Biochemist: The target is the HTH-type transcriptional regulator GlvR from Thomasclavelia ramosa.

Target sequence: MLINQLDDEIIKNLSQSELYILHYVYDHPDEVIDMSIQELAKAVAFSSATILRFCKKLNFSGFAEFKFALKQQNKEIANLKKPISSMDSITSLYDDID

Starting minibinder: MSFEELVEEYPDLPPKLKKRIVKSYEEYAKEAKELGIPLDELVNMYFKKKGIKFKSKDPKKAQLFRMLALIYLKDLIKELKKKKKKKKQ

Computed backbone of the complex, before any changes:
């Protein structure tokens, strides 16, 4: 399951707090894989129970399974990452002006 | 409706997070104007850069997720400012 490409049905069931947790994971994918559930809870200012509910809504049995999936996703992205020295493909959607 | 009022439509967010979103909006709306890129397009570029394919048919969830992105635009803006400087040479 790709944590960065969740179905609308999963997202529909996420609370505001869980959407923030998801967003935090998207921005800190390499840091989260090294956190305990208590460390992540502290980082997002929610309880460990909230983190666990988030994992279960994403169809994981718990935080350990969630982290394993995230670690595998990070590894796949890193292996597929081309040398993206051409930032032109992403950040040059805009002309400099007008 | 002001952006502060819009953030208050999300009562389940912690007050400190709501303040952080508002502060980021104020700073990065200014940065967006200087770059000539609408703030909403900076958010789109952030999602593309991160490989995030978030879609929701619930407009409030879609809006919240985009508002949360505001707190993470610093690196993208920095990259775009470097690109703008290079073009000026």

Structural biologist: All the structures and binding outcomes here are computed predictions, not measurements.

Biochemist: What happens on changing the binder's lysine 57 to methionine?

Structural biologist: Lys57, in a loop, touches the target's Asp8 and hydrogen-bonds to it through the backbone. The mutant ranks about level, so the baseline stands. Methionine keeps both interactions, suggesting the charge is dispensable.

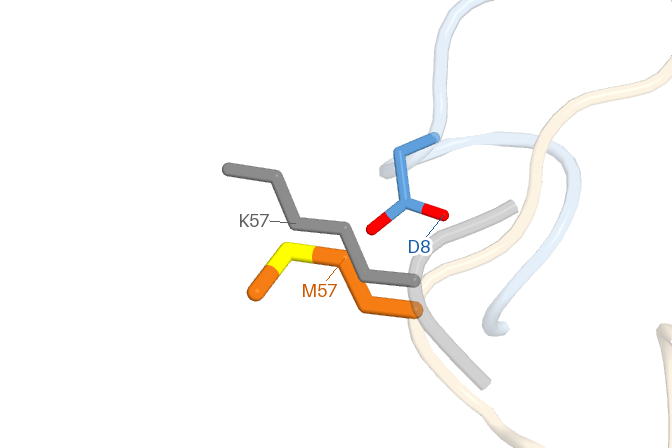
Lysine 57 to methionine beside Asp8, with the old side chain gray, the new one orange and target residues blue. Each close-up shows one of several predicted models, with close polar atoms joined by dashes; the text goes by what most predictions agree on, which may be fewer bonds.

Biochemist: And tyrosine 72 to phenylalanine?

Structural biologist: Tyr72, on helix 4, lies against the target's His23, Asp27 and His28. The change is expected to enhance affinity and becomes the baseline. Phenylalanine keeps those neighbors and adds the target's Tyr20 and Tyr24, while binder Arg20 gains a hydrogen bond to Tyr20. Without its hydroxyl, the ring probably settles better into this aromatic patch.

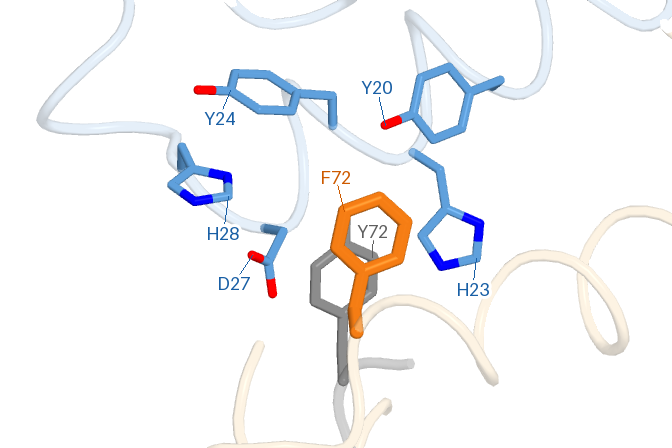
Tyrosine 72 to phenylalanine, with target Tyr20, His23, Tyr24, Asp27 and His28.

Biochemist: What about tyrosine 10 to histidine?

Structural biologist: This loop tyrosine rests against the target's Gln16. Predicted binding hardly moves, and the baseline stays. Histidine has no lasting hold on the target, so the original contact may be minor, or offset by new hydrogen bonds elsewhere.

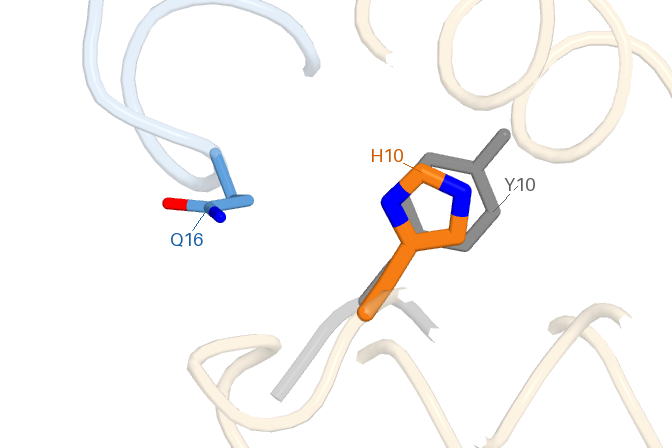
Tyrosine 10 to histidine near target Gln16.

Biochemist: How does phenylalanine 65 to tyrosine fare?

Structural biologist: Phe65, on helix 4, meets the target's Leu22, His23 and Tyr26. The change is predicted to destabilize the complex severely and is dropped. Tyrosine keeps His23 and touches Leu19 but loses Leu22 and Tyr26. There may be no room or partner for a hydroxyl here.

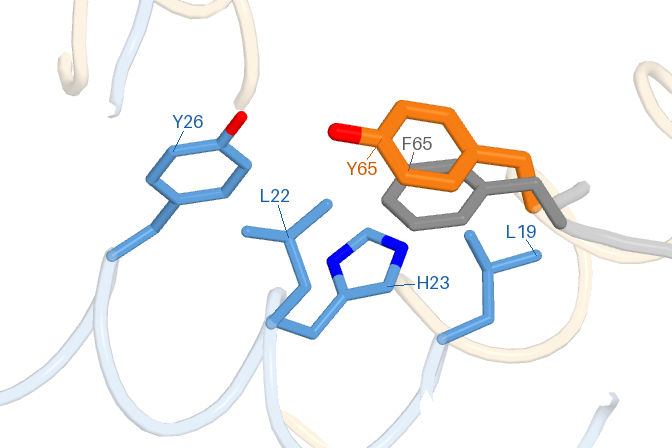
Phenylalanine 65 to tyrosine, with target Leu19, Leu22, His23 and Tyr26.

Biochemist: And aspartate 12 to asparagine?

Structural biologist: Asp12, in a loop, contacts the target's Gln16 and makes a backbone hydrogen bond to it. Affinity is expected to stay similar, so we keep aspartate. Asparagine only grazes Gln16, which suggests that bond is expendable.

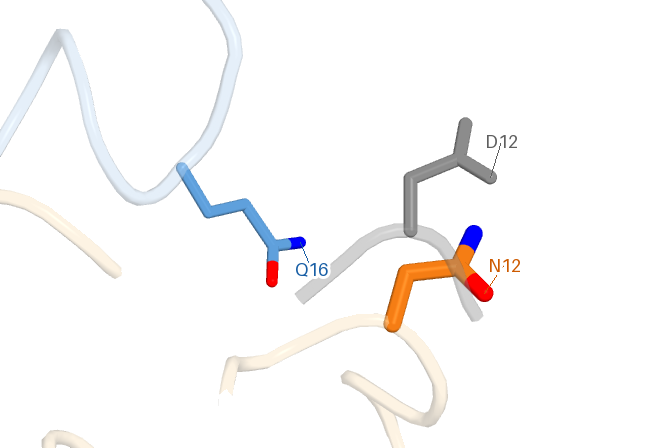
Aspartate 12 to asparagine beside target Gln16.

Biochemist: What does lysine 53 to asparagine do?

Structural biologist: In this baseline, the loop residue Lys53 just brushes the target's Asn4. There is no predicted gain or loss, and lysine stays. Asparagine makes equally faint contact, so the side chain probably matters little.

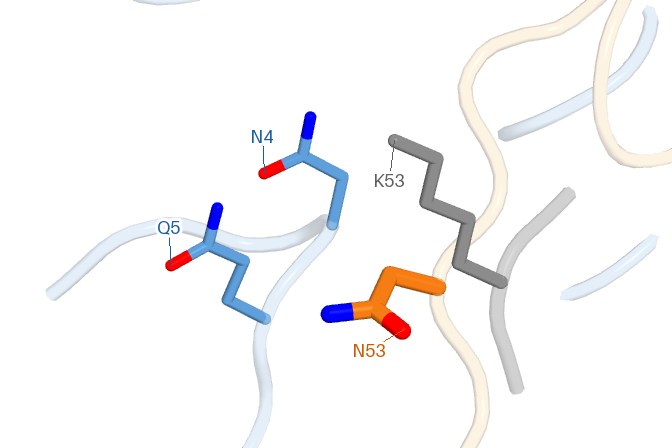
Lysine 53 to asparagine near target Asn4 and Gln5.

Biochemist: What about methionine 45 to isoleucine together with glycine 51 to arginine?

Structural biologist: Met45, on helix 3, has no consistent target partner, and Gly51, in a loop, skims the target's Asn4. The mutant ranks higher, and both changes enter the baseline. Ile45 reaches the target's Ile90, and Arg51 lies against its Ile77. Either could add nonpolar contact, arginine through its long hydrocarbon stem, but their contributions cannot be separated.

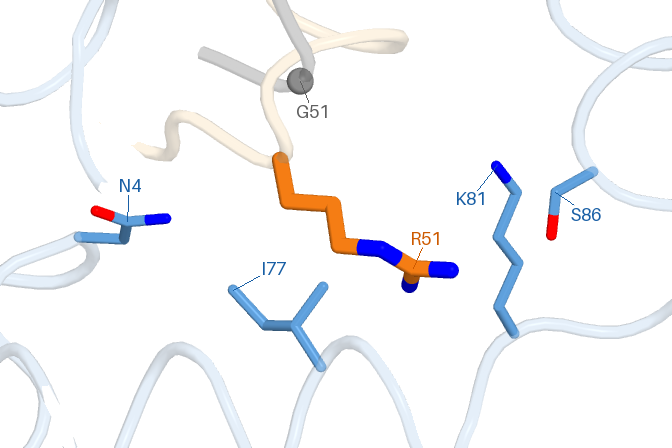
Glycine 51 to arginine, with target Asn4, Ile77, Lys81 and Ser86.

Biochemist: And tyrosine 10 to phenylalanine?

Structural biologist: Tyr10 still leans on the target's Gln16. The change is predicted to be neutral and is not kept. Phenylalanine makes the same contact, so the hydroxyl seems unimportant.

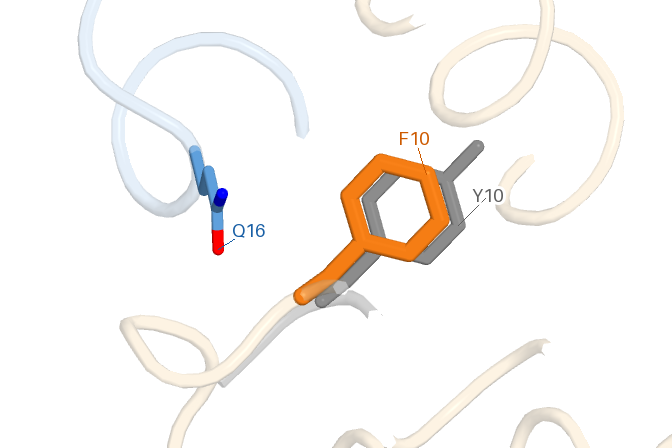
Tyrosine 10 to phenylalanine beside target Gln16.

Biochemist: What comes of arginine 51 to tyrosine?

Structural biologist: Arg51 is the loop residue against the target's Ile77. This is a large predicted loss, so arginine remains. The mutant cannot be placed reliably on the target, leaving no contacts to interpret. Perhaps a rigid ring fits poorly where tiny glycine and flexible arginine are accepted.

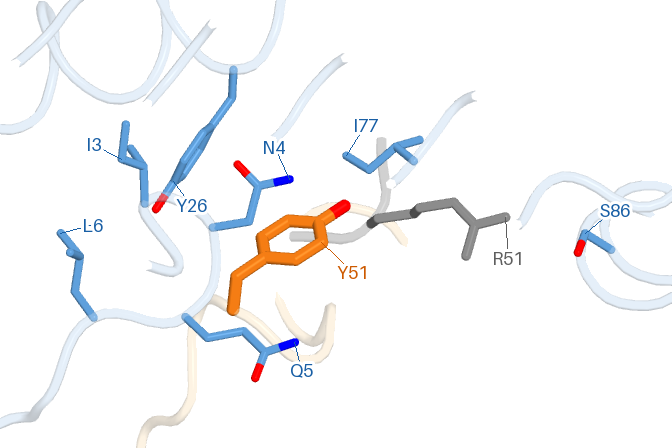
Arginine 51 to tyrosine, laid onto the earlier design's pose, with target residues including Asn4, Tyr26 and Ile77.

Biochemist: How about lysine 61 to leucine?

Structural biologist: Lys61, on helix 4, hydrogen-bonds to the backbone of the target's Ile11, Lys12 and Leu14, and touches Ile11 and Leu19. The change is predicted to improve binding and is carried forward. Leucine gives up those bonds and nestles against Ile11 and Lys12, plausibly sparing the cost of burying a charge. Elsewhere, binder Lys16 engages the target's Ala45 and Phe46, and binder Ser56 bonds to Asp8, while binder Tyr10 and Asp12 release Gln16.

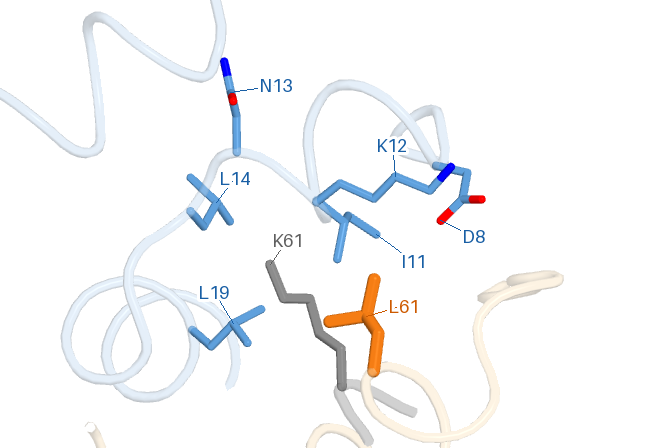
Lysine 61 to leucine, with target residues including Ile11, Lys12, Leu14 and Leu19.

Biochemist: And phenylalanine 72 to leucine?

Structural biologist: Phe72 now spans the target's Tyr20, His23, Tyr24 and Asp27. The mutant ranks far lower, so phenylalanine stays. Leucine retains His23 and Asp27 but misses both tyrosines, and binder Lys16 loses its contacts. Being hydrophobic is apparently not enough without the ring's breadth.

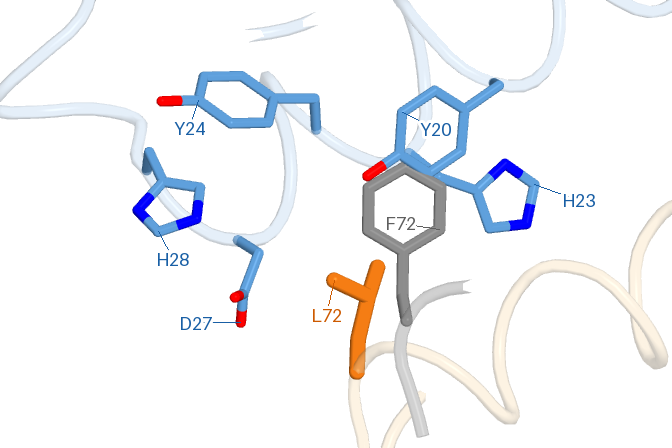
Phenylalanine 72 to leucine, with target Tyr20, His23, Tyr24, Asp27 and His28.

Biochemist: What about leucine 61 to methionine?

Structural biologist: Leu61 sits against the target's Ile11 and Lys12. The change is expected to reduce affinity, and leucine is retained. Methionine contacts the target's Leu19 instead, as lysine did, and binder Lys16 lets go of Ala45 and Phe46. A compact, branched side chain seems to suit this spot better than either long one.

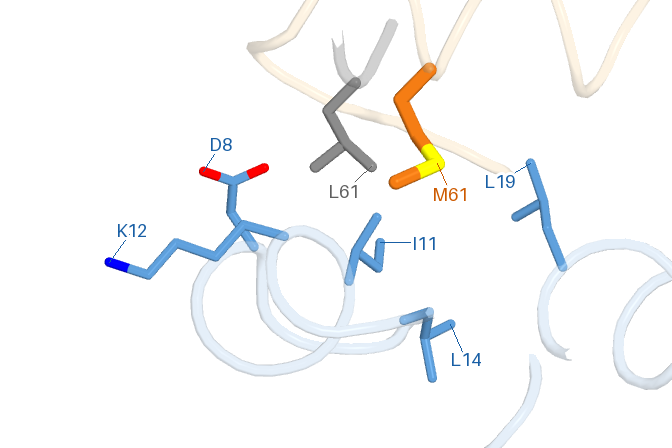
Leucine 61 to methionine, with target residues including Ile11, Lys12 and Leu19.

Biochemist: How does arginine 20 to tyrosine turn out?

Structural biologist: The binder's Arg20, on helix 2, hydrogen-bonds to the target's Tyr20. Predicted stability is essentially unchanged, as is the baseline. The new ring lies against that same target tyrosine, perhaps making up for the lost bond.

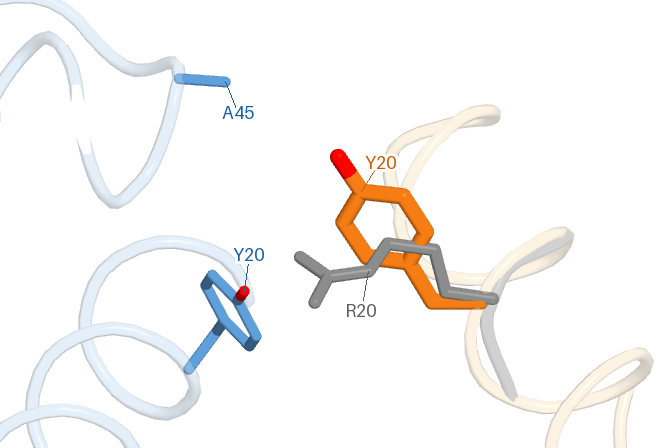
Arginine 20 to tyrosine near target Tyr20 and Ala45, with the old binder laid onto the new pose.

Biochemist: And proline 14 to histidine with arginine 20 to lysine?

Structural biologist: Pro14, in a loop, touches the target's Phe46, and Arg20 has its bond to target Tyr20. The pair ranks alongside the baseline and is not adopted. His14 keeps Phe46 and makes a backbone hydrogen bond to the target's Gln16, while binder Leu13 loses one. Lys20 simply touches the target tyrosine. These exchanges may balance, though neither change is assessed alone.

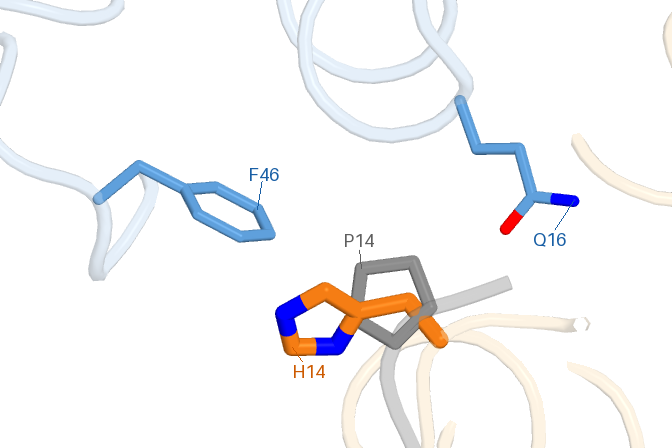
Proline 14 to histidine near target Gln16 and Phe46, with the old binder laid onto the new pose.

Biochemist: What happens with leucine 68 to isoleucine?

Structural biologist: Leu68, on helix 4, contacts the target's Leu19, Tyr20 and His23. No real shift in affinity is expected, so leucine stays. Isoleucine meets the same residues, suggesting that hydrophobic bulk matters more here than branching.

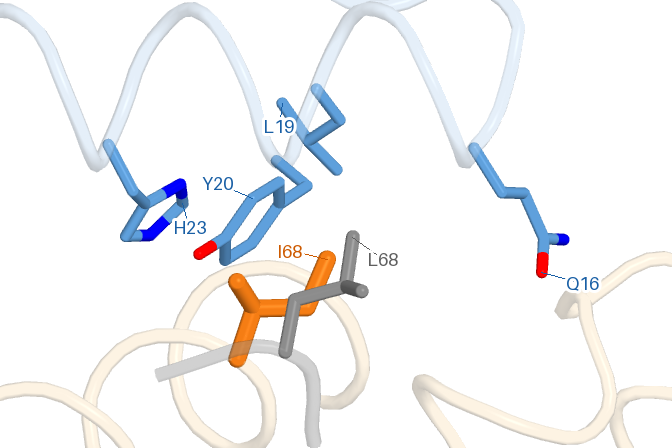
Leucine 68 to isoleucine, with target Gln16, Leu19, Tyr20 and His23.

Biochemist: And alanine 69 to asparagine?

Structural biologist: Ala69, also on helix 4, makes only glancing contact with the target's His23. The change is predicted to impair binding sharply and is discarded. Asparagine presses against His23, the binder shifts position, and its Lys16 loses the target's Ala45 and Phe46. The larger, polar side chain probably crowds a close approach between helices.

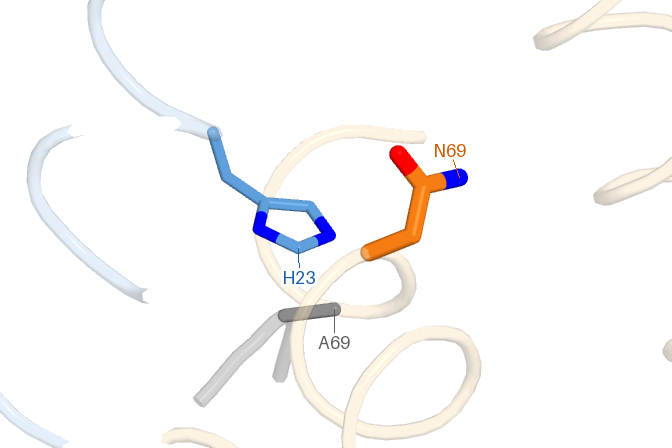
Alanine 69 to asparagine beside target His23.

Biochemist: Which design is best overall?

Structural biologist: The one combining tyrosine 72 to phenylalanine, methionine 45 to isoleucine, glycine 51 to arginine and lysine 61 to leucine. It ranks far higher than the start, and its interface is predicted with confidence.

Final sequence: MSFEELVEEYPDLPPKLKKRIVKSYEEYAKEAKELGIPLDELVNIYFKKKRIKFKSKDPKLAQLFRMLALIFLKDLIKELKKKKKKKKQ

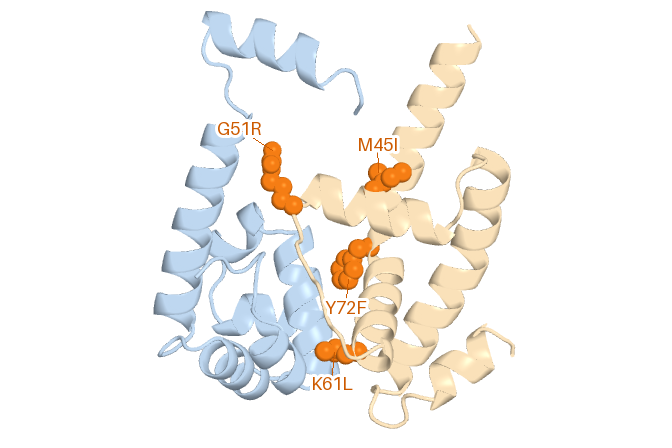
The whole final complex, with the target pale blue, the binder pale orange and side chains that differ from the start as orange spheres.

Biochemist: So what does this target want from a binder?

Structural biologist: The predictions favor a hydrophobic face on binder helix 4, laid along the target helix running through Gln16 to Asp27. They prefer leucine at 61 against the target's Ile11 and Lys12, phenylalanine at 65 against Leu19, His23 and Tyr26, and phenylalanine at 72 against Tyr20, His23 and Tyr24. Leucine or isoleucine serves at 68, and small alanine suits 69.

Around that core, binder Tyr46 and Lys50 make polar bonds to the target's Asp27, and binder Lys16 reaches Ala45 and Phe46, though none of these is varied. Arg51 is favored in combination with Ile45. Binder positions 10, 12, 14, 20, 53 and 57 tolerate the changes tried.

The predictions argue against a ring hydroxyl at 65 or 72, leucine at 72, long unbranched side chains at 61, tyrosine at 51, and a larger polar residue at 69.